# Designing a nanobody against an XRE family regulator

A surface of short helices and loops poses a mixed chemical problem. Its exposed hydrophobic side chains favor burial, while the charges and backbone groups beside them need polar partners if they are to give up water. Here the surface belonged to a DNA-binding XRE family transcriptional regulator from Gammaproteobacteria, and the binder was a nanobody.

Target sequence: MKGSEFYKLMKDNGYNQTTLAVRWGVVRQTIASMCKAEKVDPLYTDAIKAIAFEKQATQLMSVVNLFNSNSEKS

Starting nanobody: EVQLVESGGGLVQAGGSLRLSCAASGFTLSNSPTYWYRQAPGKEREWVAAIVSENLIRYADSVKGRFTISRDNSKNTVYLQMNSLKPEDTAVYYCNVRILTDGGTPLEYWGQGTQVTVSS

Predicted starting complex, target first:
Amino acid sequence: MKGSEFYKLMKDNGYNQTTLAVRWGVVRQTIASMCKAEKVDPLYTDAIKAIAFEKQATQLMSVVNLFNSNSEKS
Amino acid sequence: EVQLVESGGGLVQAGGSLRLSCAASGFTLSNSPTYWYRQAPGKEREWVAAIVSENLIRYADSVKGRFTISRDNSKNTVYLQMNSLKPEDTAVYYCNVRILTDGGTPLEYWGQGTQVTVSS
Repeated sequence: MKGSEFYKLMKDNGYNQTTLAVRWGVVRQTIASMCKAEKVDPLYTDAIKAIAFEKQATQLMSVVNLFNSNSEKS
Repeated sequence: EVQLVESGGGLVQAGGSLRLSCAASGFTLSNSPTYWYRQAPGKEREWVAAIVSENLIRYADSVKGRFTISRDNSKNTVYLQMNSLKPEDTAVYYCNVRILTDGGTPLEYWGQGTQVTVSS
């Protein structure tokens, strides 16, 4: 994964360099270096993909709960 | 000078436990990814676990639930707690650190390894 693709995926999931650095317990410069890299270390690419999957799963569960709430009202 | 020294290997019976240590000198571990790899005789080196921080830790599927990676920043040391050991865990265990530089070229360091032997 290129650093530019990593940056886009980070932003698309509601993070900036500061907030992702806080989540991962690293300094912001570590995230900034990833965003500029030609190839991001697989550790970090797997981690950002896991964030994206977690967000999609949370959104899906919210929709499921809405359907269940509507069913209970019938 | 950057040095990584592994220790804590040895002979243990199946079902037993060992704790490996990777002590770093010449730099501070607290913001650098630290990896454990292992290599059994006649096999390719395989990744086991990684720690960047307490909030970013990863394990290979083969060791999840049995191995725990941790870091003690006051001792500049990473640990691998290995529980429920199996003969298949027999290998030389290596620690590896990759240090990001301002130029975007990572510096990579390896220890010499520590032998773990699990008997049935």

Nothing was measured: every structure and outcome here is a computational prediction. Residues are numbered sequentially along each chain, not by an antibody scheme. Each design was made from the parent, meaning the best design so far, and compared with it. The starting nanobody, the first parent, could not be placed reliably on the target. All swaps are in the binder's CDR loops.

## Design 1

Swapping Pro33 to Asn in CDR1 and Arg58 to Glu in CDR2 gave a predicted loss. The swaps freed a constrained backbone and reversed a charge, but neither binder had a dependable position from which to read contacts. The parent stayed.

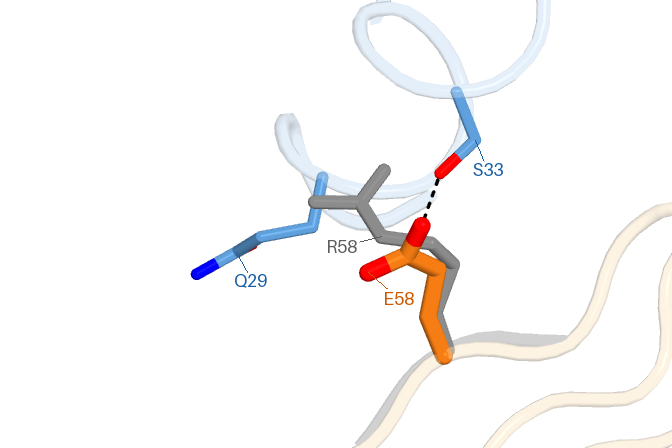
Arg58 to Glu near target Gln29 and Ser33, with the parent overlaid on the new pose; old side chains are gray, new ones orange and target residues blue. Throughout, dashed lines are the polar contacts of just the one model drawn; a bond that most other predictions lack is treated as absent in the text.

## Design 2

Tyr35 to Glu in CDR1, with Ser53 to Met in CDR2, produced a predicted loss. An aromatic ring became an acid and a small hydroxyl side chain became long and nonpolar. Placement remained uncertain, and both swaps were dropped.

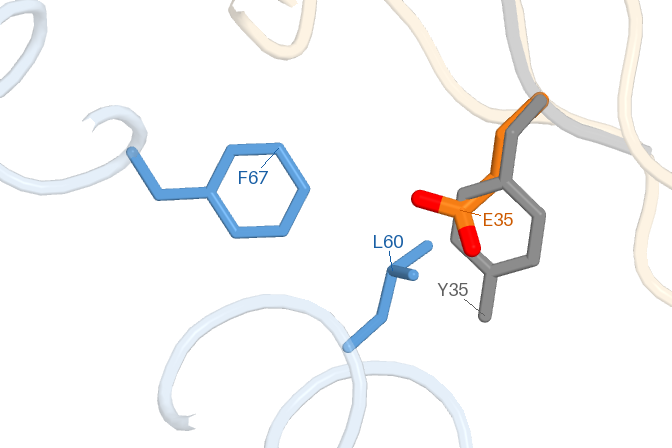
Tyr35 to Glu near target Leu60 and Phe67, with the parent overlaid on the new pose.

## Design 3

Asn31 to Phe in CDR1 and Arg98 to Val in CDR3 led to a predicted loss. Both traded polar groups for hydrophobic ones, yet no credible interface formed, and neither was kept.

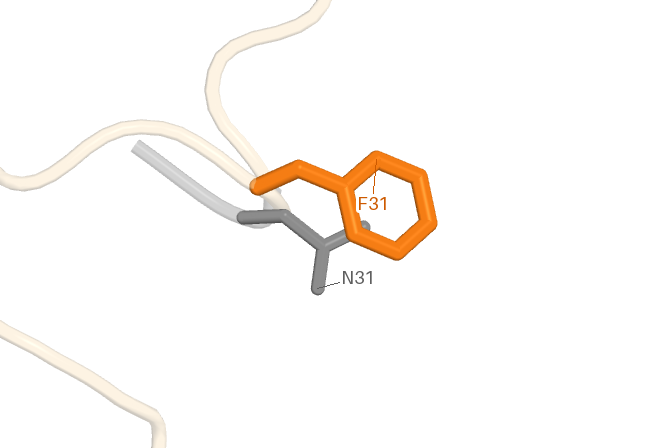
Asn31 to Phe, with the parent overlaid on the new pose and no target residue near enough to draw.

## Design 4

This design combined Asn31 to Met and Tyr35 to Ile in CDR1 with Asn55 to Tyr in CDR2. A predicted loss followed, so the parent remained. Replacing two amides with larger, less polar groups left the binder's position unresolved.

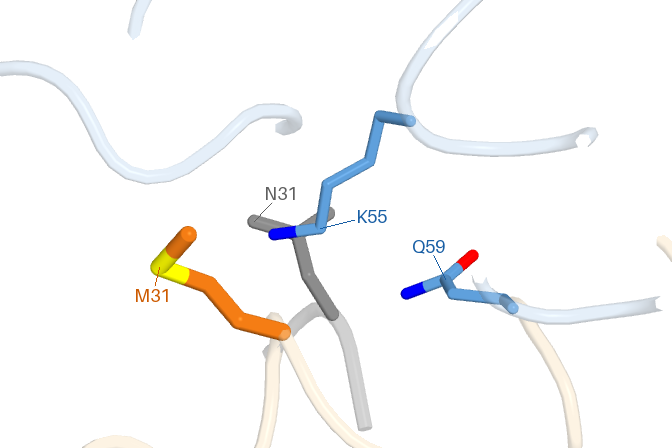
Asn31 to Met near target Lys55 and Gln59, with the parent overlaid on the new pose.

## Design 5

Asn31 to Glu, Tyr35 to His and, in CDR2, Leu56 to Gly brought a predicted loss and were discarded. Glycine removes a hydrophobic side chain and loosens a loop, though no trustworthy contacts showed whether that mattered.

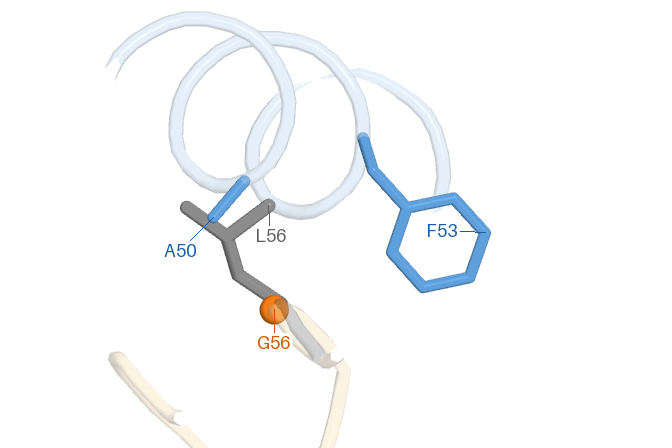
Leu56 to Gly near target Ala50 and Phe53, with the parent overlaid on the new pose.

## Design 6

Pairing Tyr35 to Lys with Val52 to Met in CDR2 resulted in a predicted loss. Both new side chains were long and flexible, and the binder still lacked a defined position. The parent was retained.

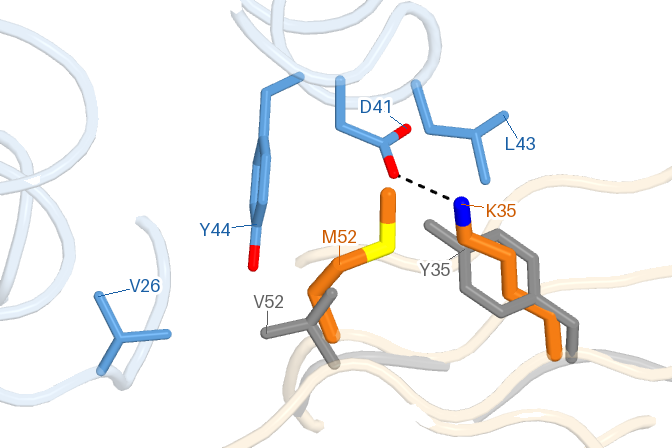
Val52 to Met and Tyr35 to Lys, with target Val26, Asp41, Leu43 and Tyr44.

## Design 7

With Tyr35 to Pro and, in CDR3, Asp102 to Ile, the outcome was a predicted loss. Proline removes a backbone hydrogen-bond donor and may have disturbed the local fold, but the uncertain complex offered no explanation. Neither swap survived.

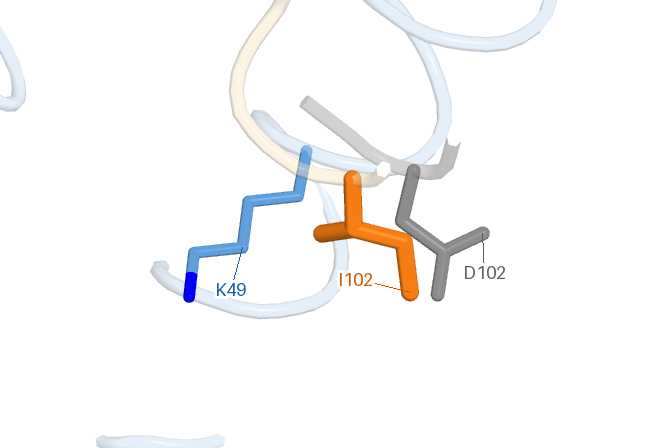
Asp102 to Ile near target Lys49, with the parent overlaid on the new pose.

## Design 8

Leu56 to Lys, Arg58 to Phe and Asp102 to His together gave a predicted loss. Moving a positive charge within CDR2 and removing an acid from CDR3 established no reliable contacts, and the parent stood.

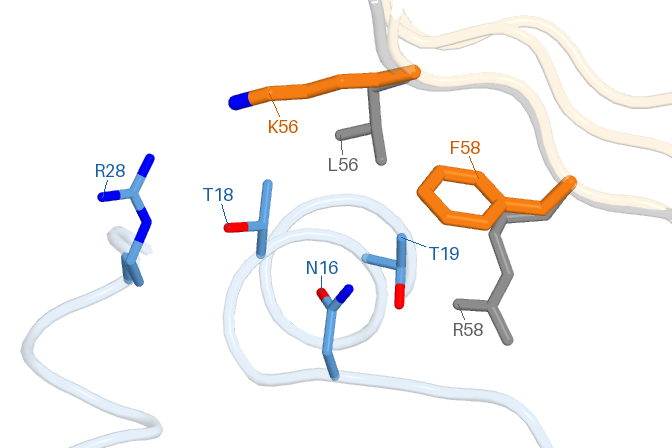
Leu56 to Lys and Arg58 to Phe near target Asn16, Thr18, Thr19 and Arg28, with the parent overlaid on the new pose.

## Design 9

Pro33 to Tyr and Arg58 to Tyr yielded a predicted loss and were set aside. Tyrosine is common in antibody interfaces because it can both bury surface and hydrogen-bond, but adding it here did not settle the binder.

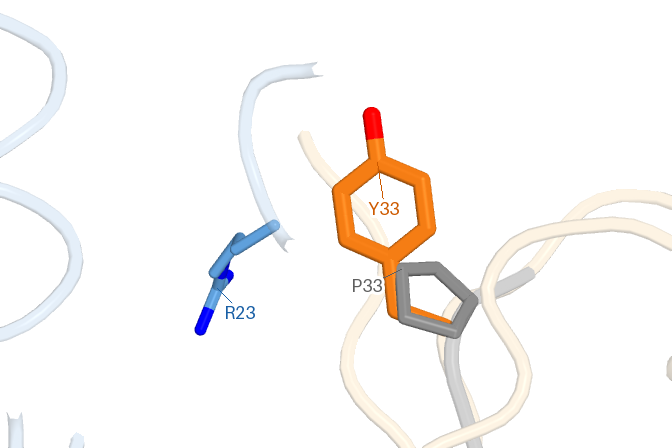
Pro33 to Tyr near target Arg23, with the parent overlaid on the new pose.

## Design 10

Ser53 to Asp, Asn55 to Met and Leu56 to Phe, all in CDR2, amounted to a predicted loss. The loop became more acidic and bulkier without finding a convincing fit, so the parent was kept.

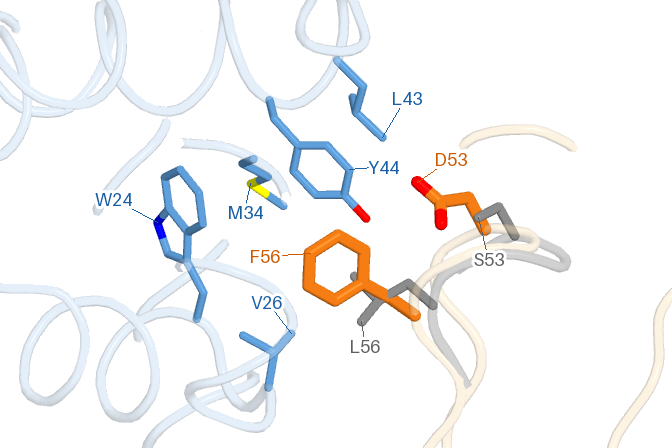
Leu56 to Phe and Ser53 to Asp near target Trp24, Val26, Met34, Leu43 and Tyr44, with the parent overlaid on the new pose.

## Design 11

Val52 to Ala came with Arg58 to Tyr and Asp102 to Phe, for a predicted loss. One side chain shrank and two charges became rings. With the complex still ambiguous, no single swap could be blamed, and none was carried forward.

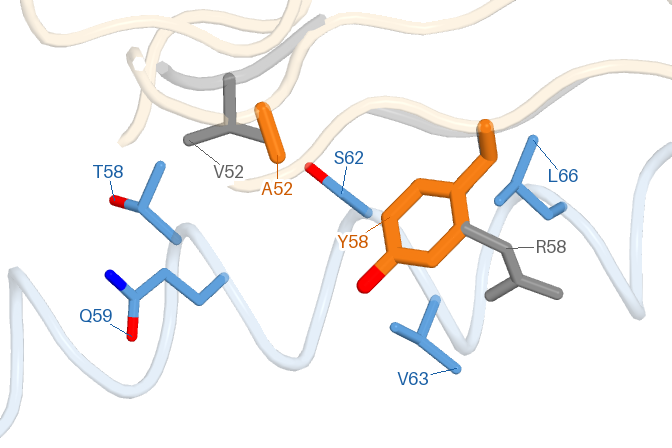
Arg58 to Tyr and Val52 to Ala near target Thr58, Gln59, Ser62, Val63 and Leu66, with the parent overlaid on the new pose.

## Design 12

Changing Ser53 to Glu and Asn55 to Ile caused a predicted loss. Two small polar CDR2 residues gave way to an acid and a branched hydrocarbon, with no dependable contacts before or after. The parent remained.

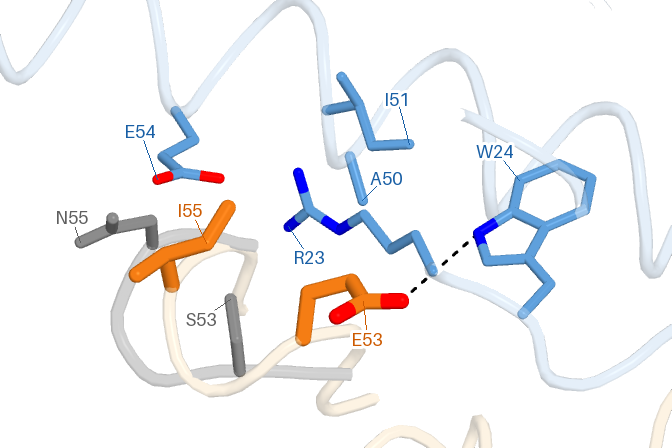
Ser53 to Glu and Asn55 to Ile near target Arg23, Trp24, Ala50, Ile51 and Glu54, with the parent overlaid on the new pose.

## Design 13

For Arg58 to Asn with Asp102 to Tyr, the result was a predicted loss. Neutral polar groups replaced both charges, but the binder's orientation stayed in doubt and the pair was dropped.

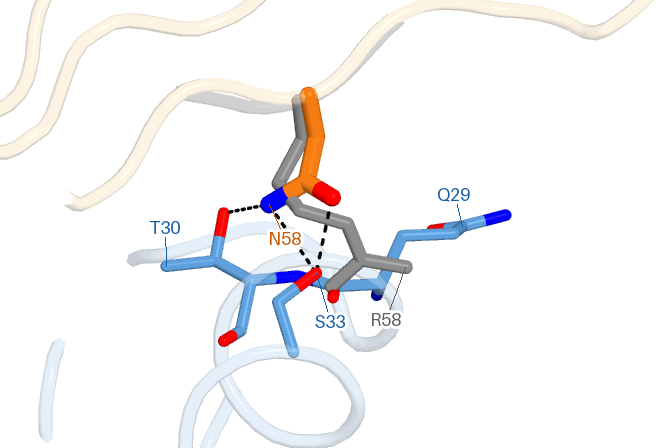
Arg58 to Asn near target Gln29, Thr30 and Ser33, with the parent overlaid on the new pose.

## Design 14

Asn55 to Ser in CDR2 and Leu100 to Phe in CDR3 registered a predicted loss. These fairly conservative swaps produced no reliable interface, and the starting nanobody remained the parent.

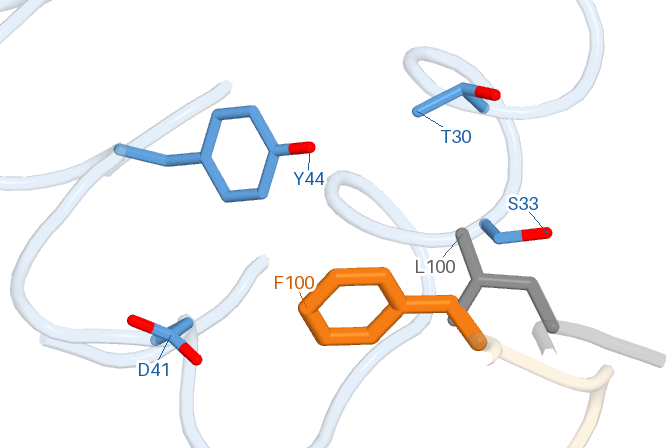
Leu100 to Phe, with target Thr30, Ser33, Asp41 and Tyr44.

## Design 15

Asn55 to Arg and Leu100 to Pro left the prediction essentially unchanged. Unlike its parent, however, this design had contacts that could be read. Binder Arg55 hydrogen-bonded to the backbone of target Val22 and lay against target Trp24, while binder Pro100 only grazed target Thr30.

Arginine plausibly suits this spot, where a target helix ends: its tip can donate hydrogen bonds to exposed carbonyls while its long stem covers nonpolar surface. Those contacts brought no net advantage here, so the parent stayed.

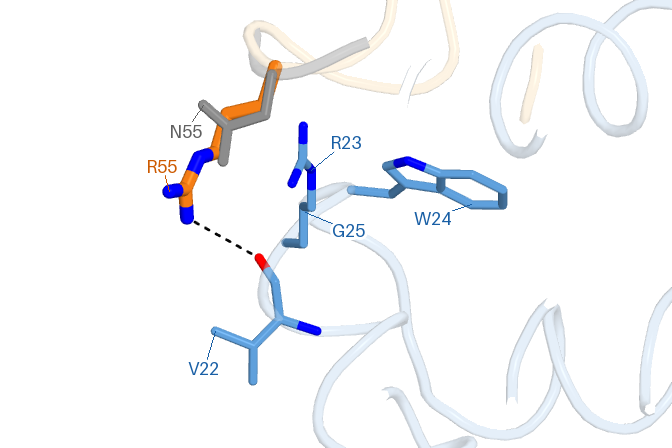
Asn55 to Arg, with target Val22, Arg23, Trp24 and Gly25.

## Design 16

Asn55 to Arg, joined by Gly103 to Asp and Thr105 to Arg in CDR3, gave a predicted gain. Where the parent had no settled interface, binder Arg55 again bonded to the target's Val22 backbone and rested against its Trp24. Binder Asp103 merely brushed target Lys36, and binder Arg105 found no consistent partner.

Arg55 made the clearest contacts, but it had not brought a gain in design 15. Keeping Leu100 may have helped, or the new CDR3 residues may have shaped their loop; the comparison could not separate these explanations. All three swaps entered the new parent.

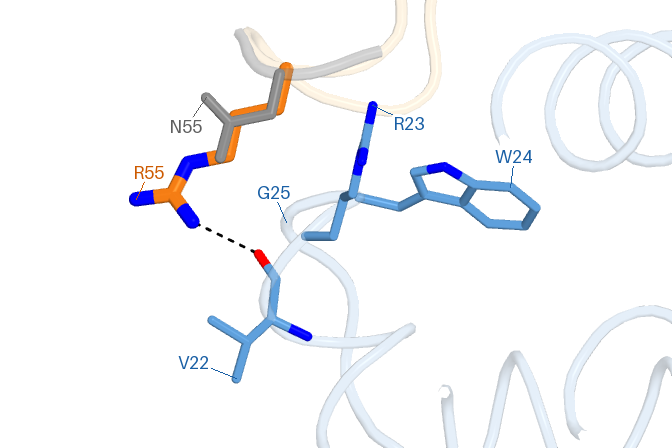
Asn55 to Arg in this design, with target Val22, Arg23, Trp24 and Gly25.

## Design 17

Pro33 to Asp in CDR1 and Val52 to Ala in CDR2 produced a large predicted gain. Both old side chains had pressed against target Leu43 and Tyr44. Asp33 kept those contacts and added a hydrogen bond to Tyr44, despite lying near the like charge of target Asp41. The smaller Ala52 only skimmed target Val26, Leu43 and Tyr44.

The surrounding contacts shifted too. Binder Tyr35 gave up its hydrogen bond to target Asp41, formed one to the target's Leu43 backbone, and settled against target Pro42, as did binder framework residue Trp47. Binder Asn31 lost its packing and backbone hydrogen bond with target Val27.

One reading is that alanine made room for the binder to reseat around Pro42 and Leu43 while aspartate secured Tyr44. Neither swap was tested alone, and Ala52 had been part of a predicted loss in design 11, so the credit belonged to the pair in this context. This design became the parent.

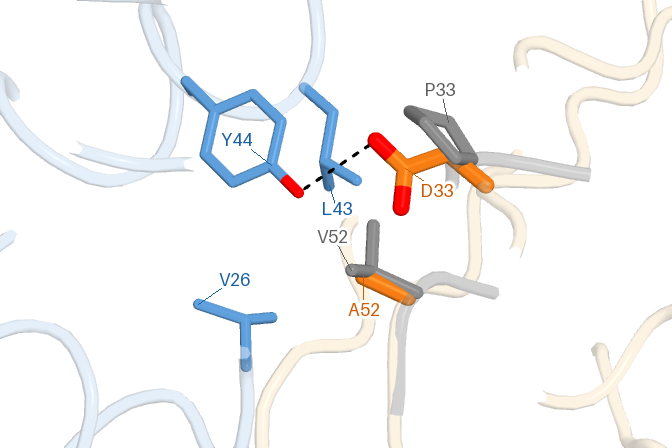
Pro33 to Asp and Val52 to Ala, with target Val26, Leu43 and Tyr44.

## Design 18

Arg55 to Gln, Arg58 to Ile and Leu100 to Pro led to a large predicted loss. In the parent, binder Arg55 had bonded to the target's Val22 backbone and covered its Arg23, Trp24 and Gly25. Binder Arg58 had formed a salt bridge with target Asp46 while lying across target Leu43 and Ala47. Binder Leu100 had leaned on target Gln29 and Ser33.

After the swaps, the binder could no longer be placed reliably. Glutamine has less reach than arginine, isoleucine cannot form a salt bridge, and proline constrains a loop. Any of these could have contributed, and the parent was retained.

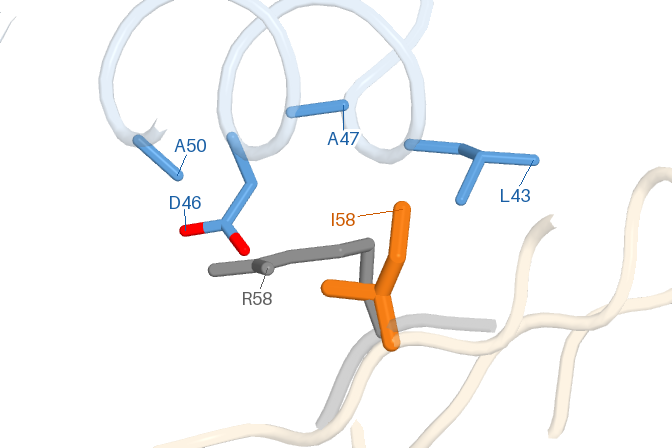
Arg58 to Ile near target Leu43, Asp46, Ala47 and Ala50, with the variant overlaid on the parent's pose.

## Design 19

The combination of Asp33 to Leu, Arg55 to Gly and, in CDR3, Thr101 to Ser was a large predicted loss. The well-defined interface disappeared. Leucine removed the possible repulsion from target Asp41 but could not replace Asp33's hydrogen bond to target Tyr44. Glycine had no side chain to reach target Val22 or cover Trp24. Binder Thr101 had made no lasting contact, so the other two swaps were the likelier causes. None was kept.

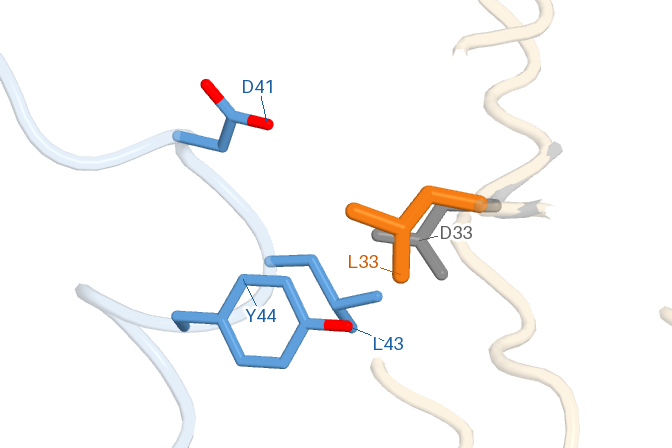
Asp33 to Leu near target Asp41, Leu43 and Tyr44, with the variant overlaid on the parent's pose.

## The overall best design

Design 17 was the best, a large predicted gain over the start with a confidently modelled interface. It carried Pro33 to Asp, Val52 to Ala, Asn55 to Arg, Gly103 to Asp and Thr105 to Arg.

Final nanobody: EVQLVESGGGLVQAGGSLRLSCAASGFTLSNSDTYWYRQAPGKEREWVAAIASERLIRYADSVKGRFTISRDNSKNTVYLQMNSLKPEDTAVYYCNVRILTDDGRPLEYWGQGTQVTVSS

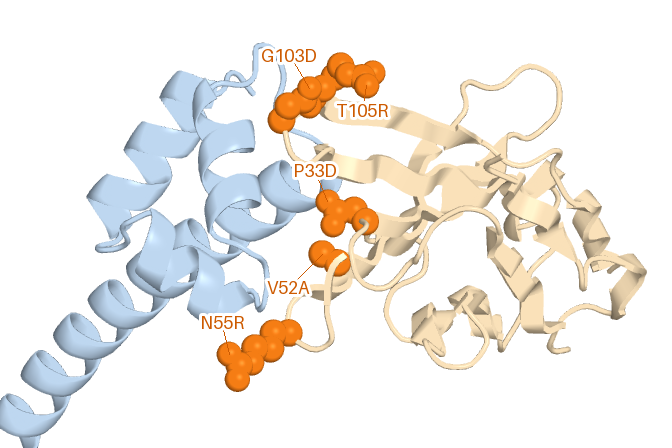
The final complex, with the target pale blue, the binder pale orange and side chains that differ from the start as orange spheres.

## What the target wants from a binder

The predictions favored covering the target's Pro42, Leu43 and Tyr44 with aromatic and aliphatic side chains, supplied by binder Tyr35, Trp47, Ala50 and Leu56. Within this patch they favored hydrogen bonds from binder Tyr35 to the Leu43 backbone and from binder Asp33 to Tyr44, with a small residue at binder position 52 alongside Asp33.

Around the patch, the favored design met the target's acids with arginines: binder Arg58 paired with Asp46, and binder Arg98 with Asp41. The target's exposed backbone took hydrogen bonds from the long binder Arg55 at Val22 and the short binder Ser53 at Trp24. Binder Leu100 added nonpolar contact with target Gln29 and Ser33.

The predictions argued against shortening Arg55, removing the charge of Arg58, replacing Tyr35, or putting a hydrophobic residue in place of Asp33. Because every design changed several residues at once, these preferences remain inferences about combinations.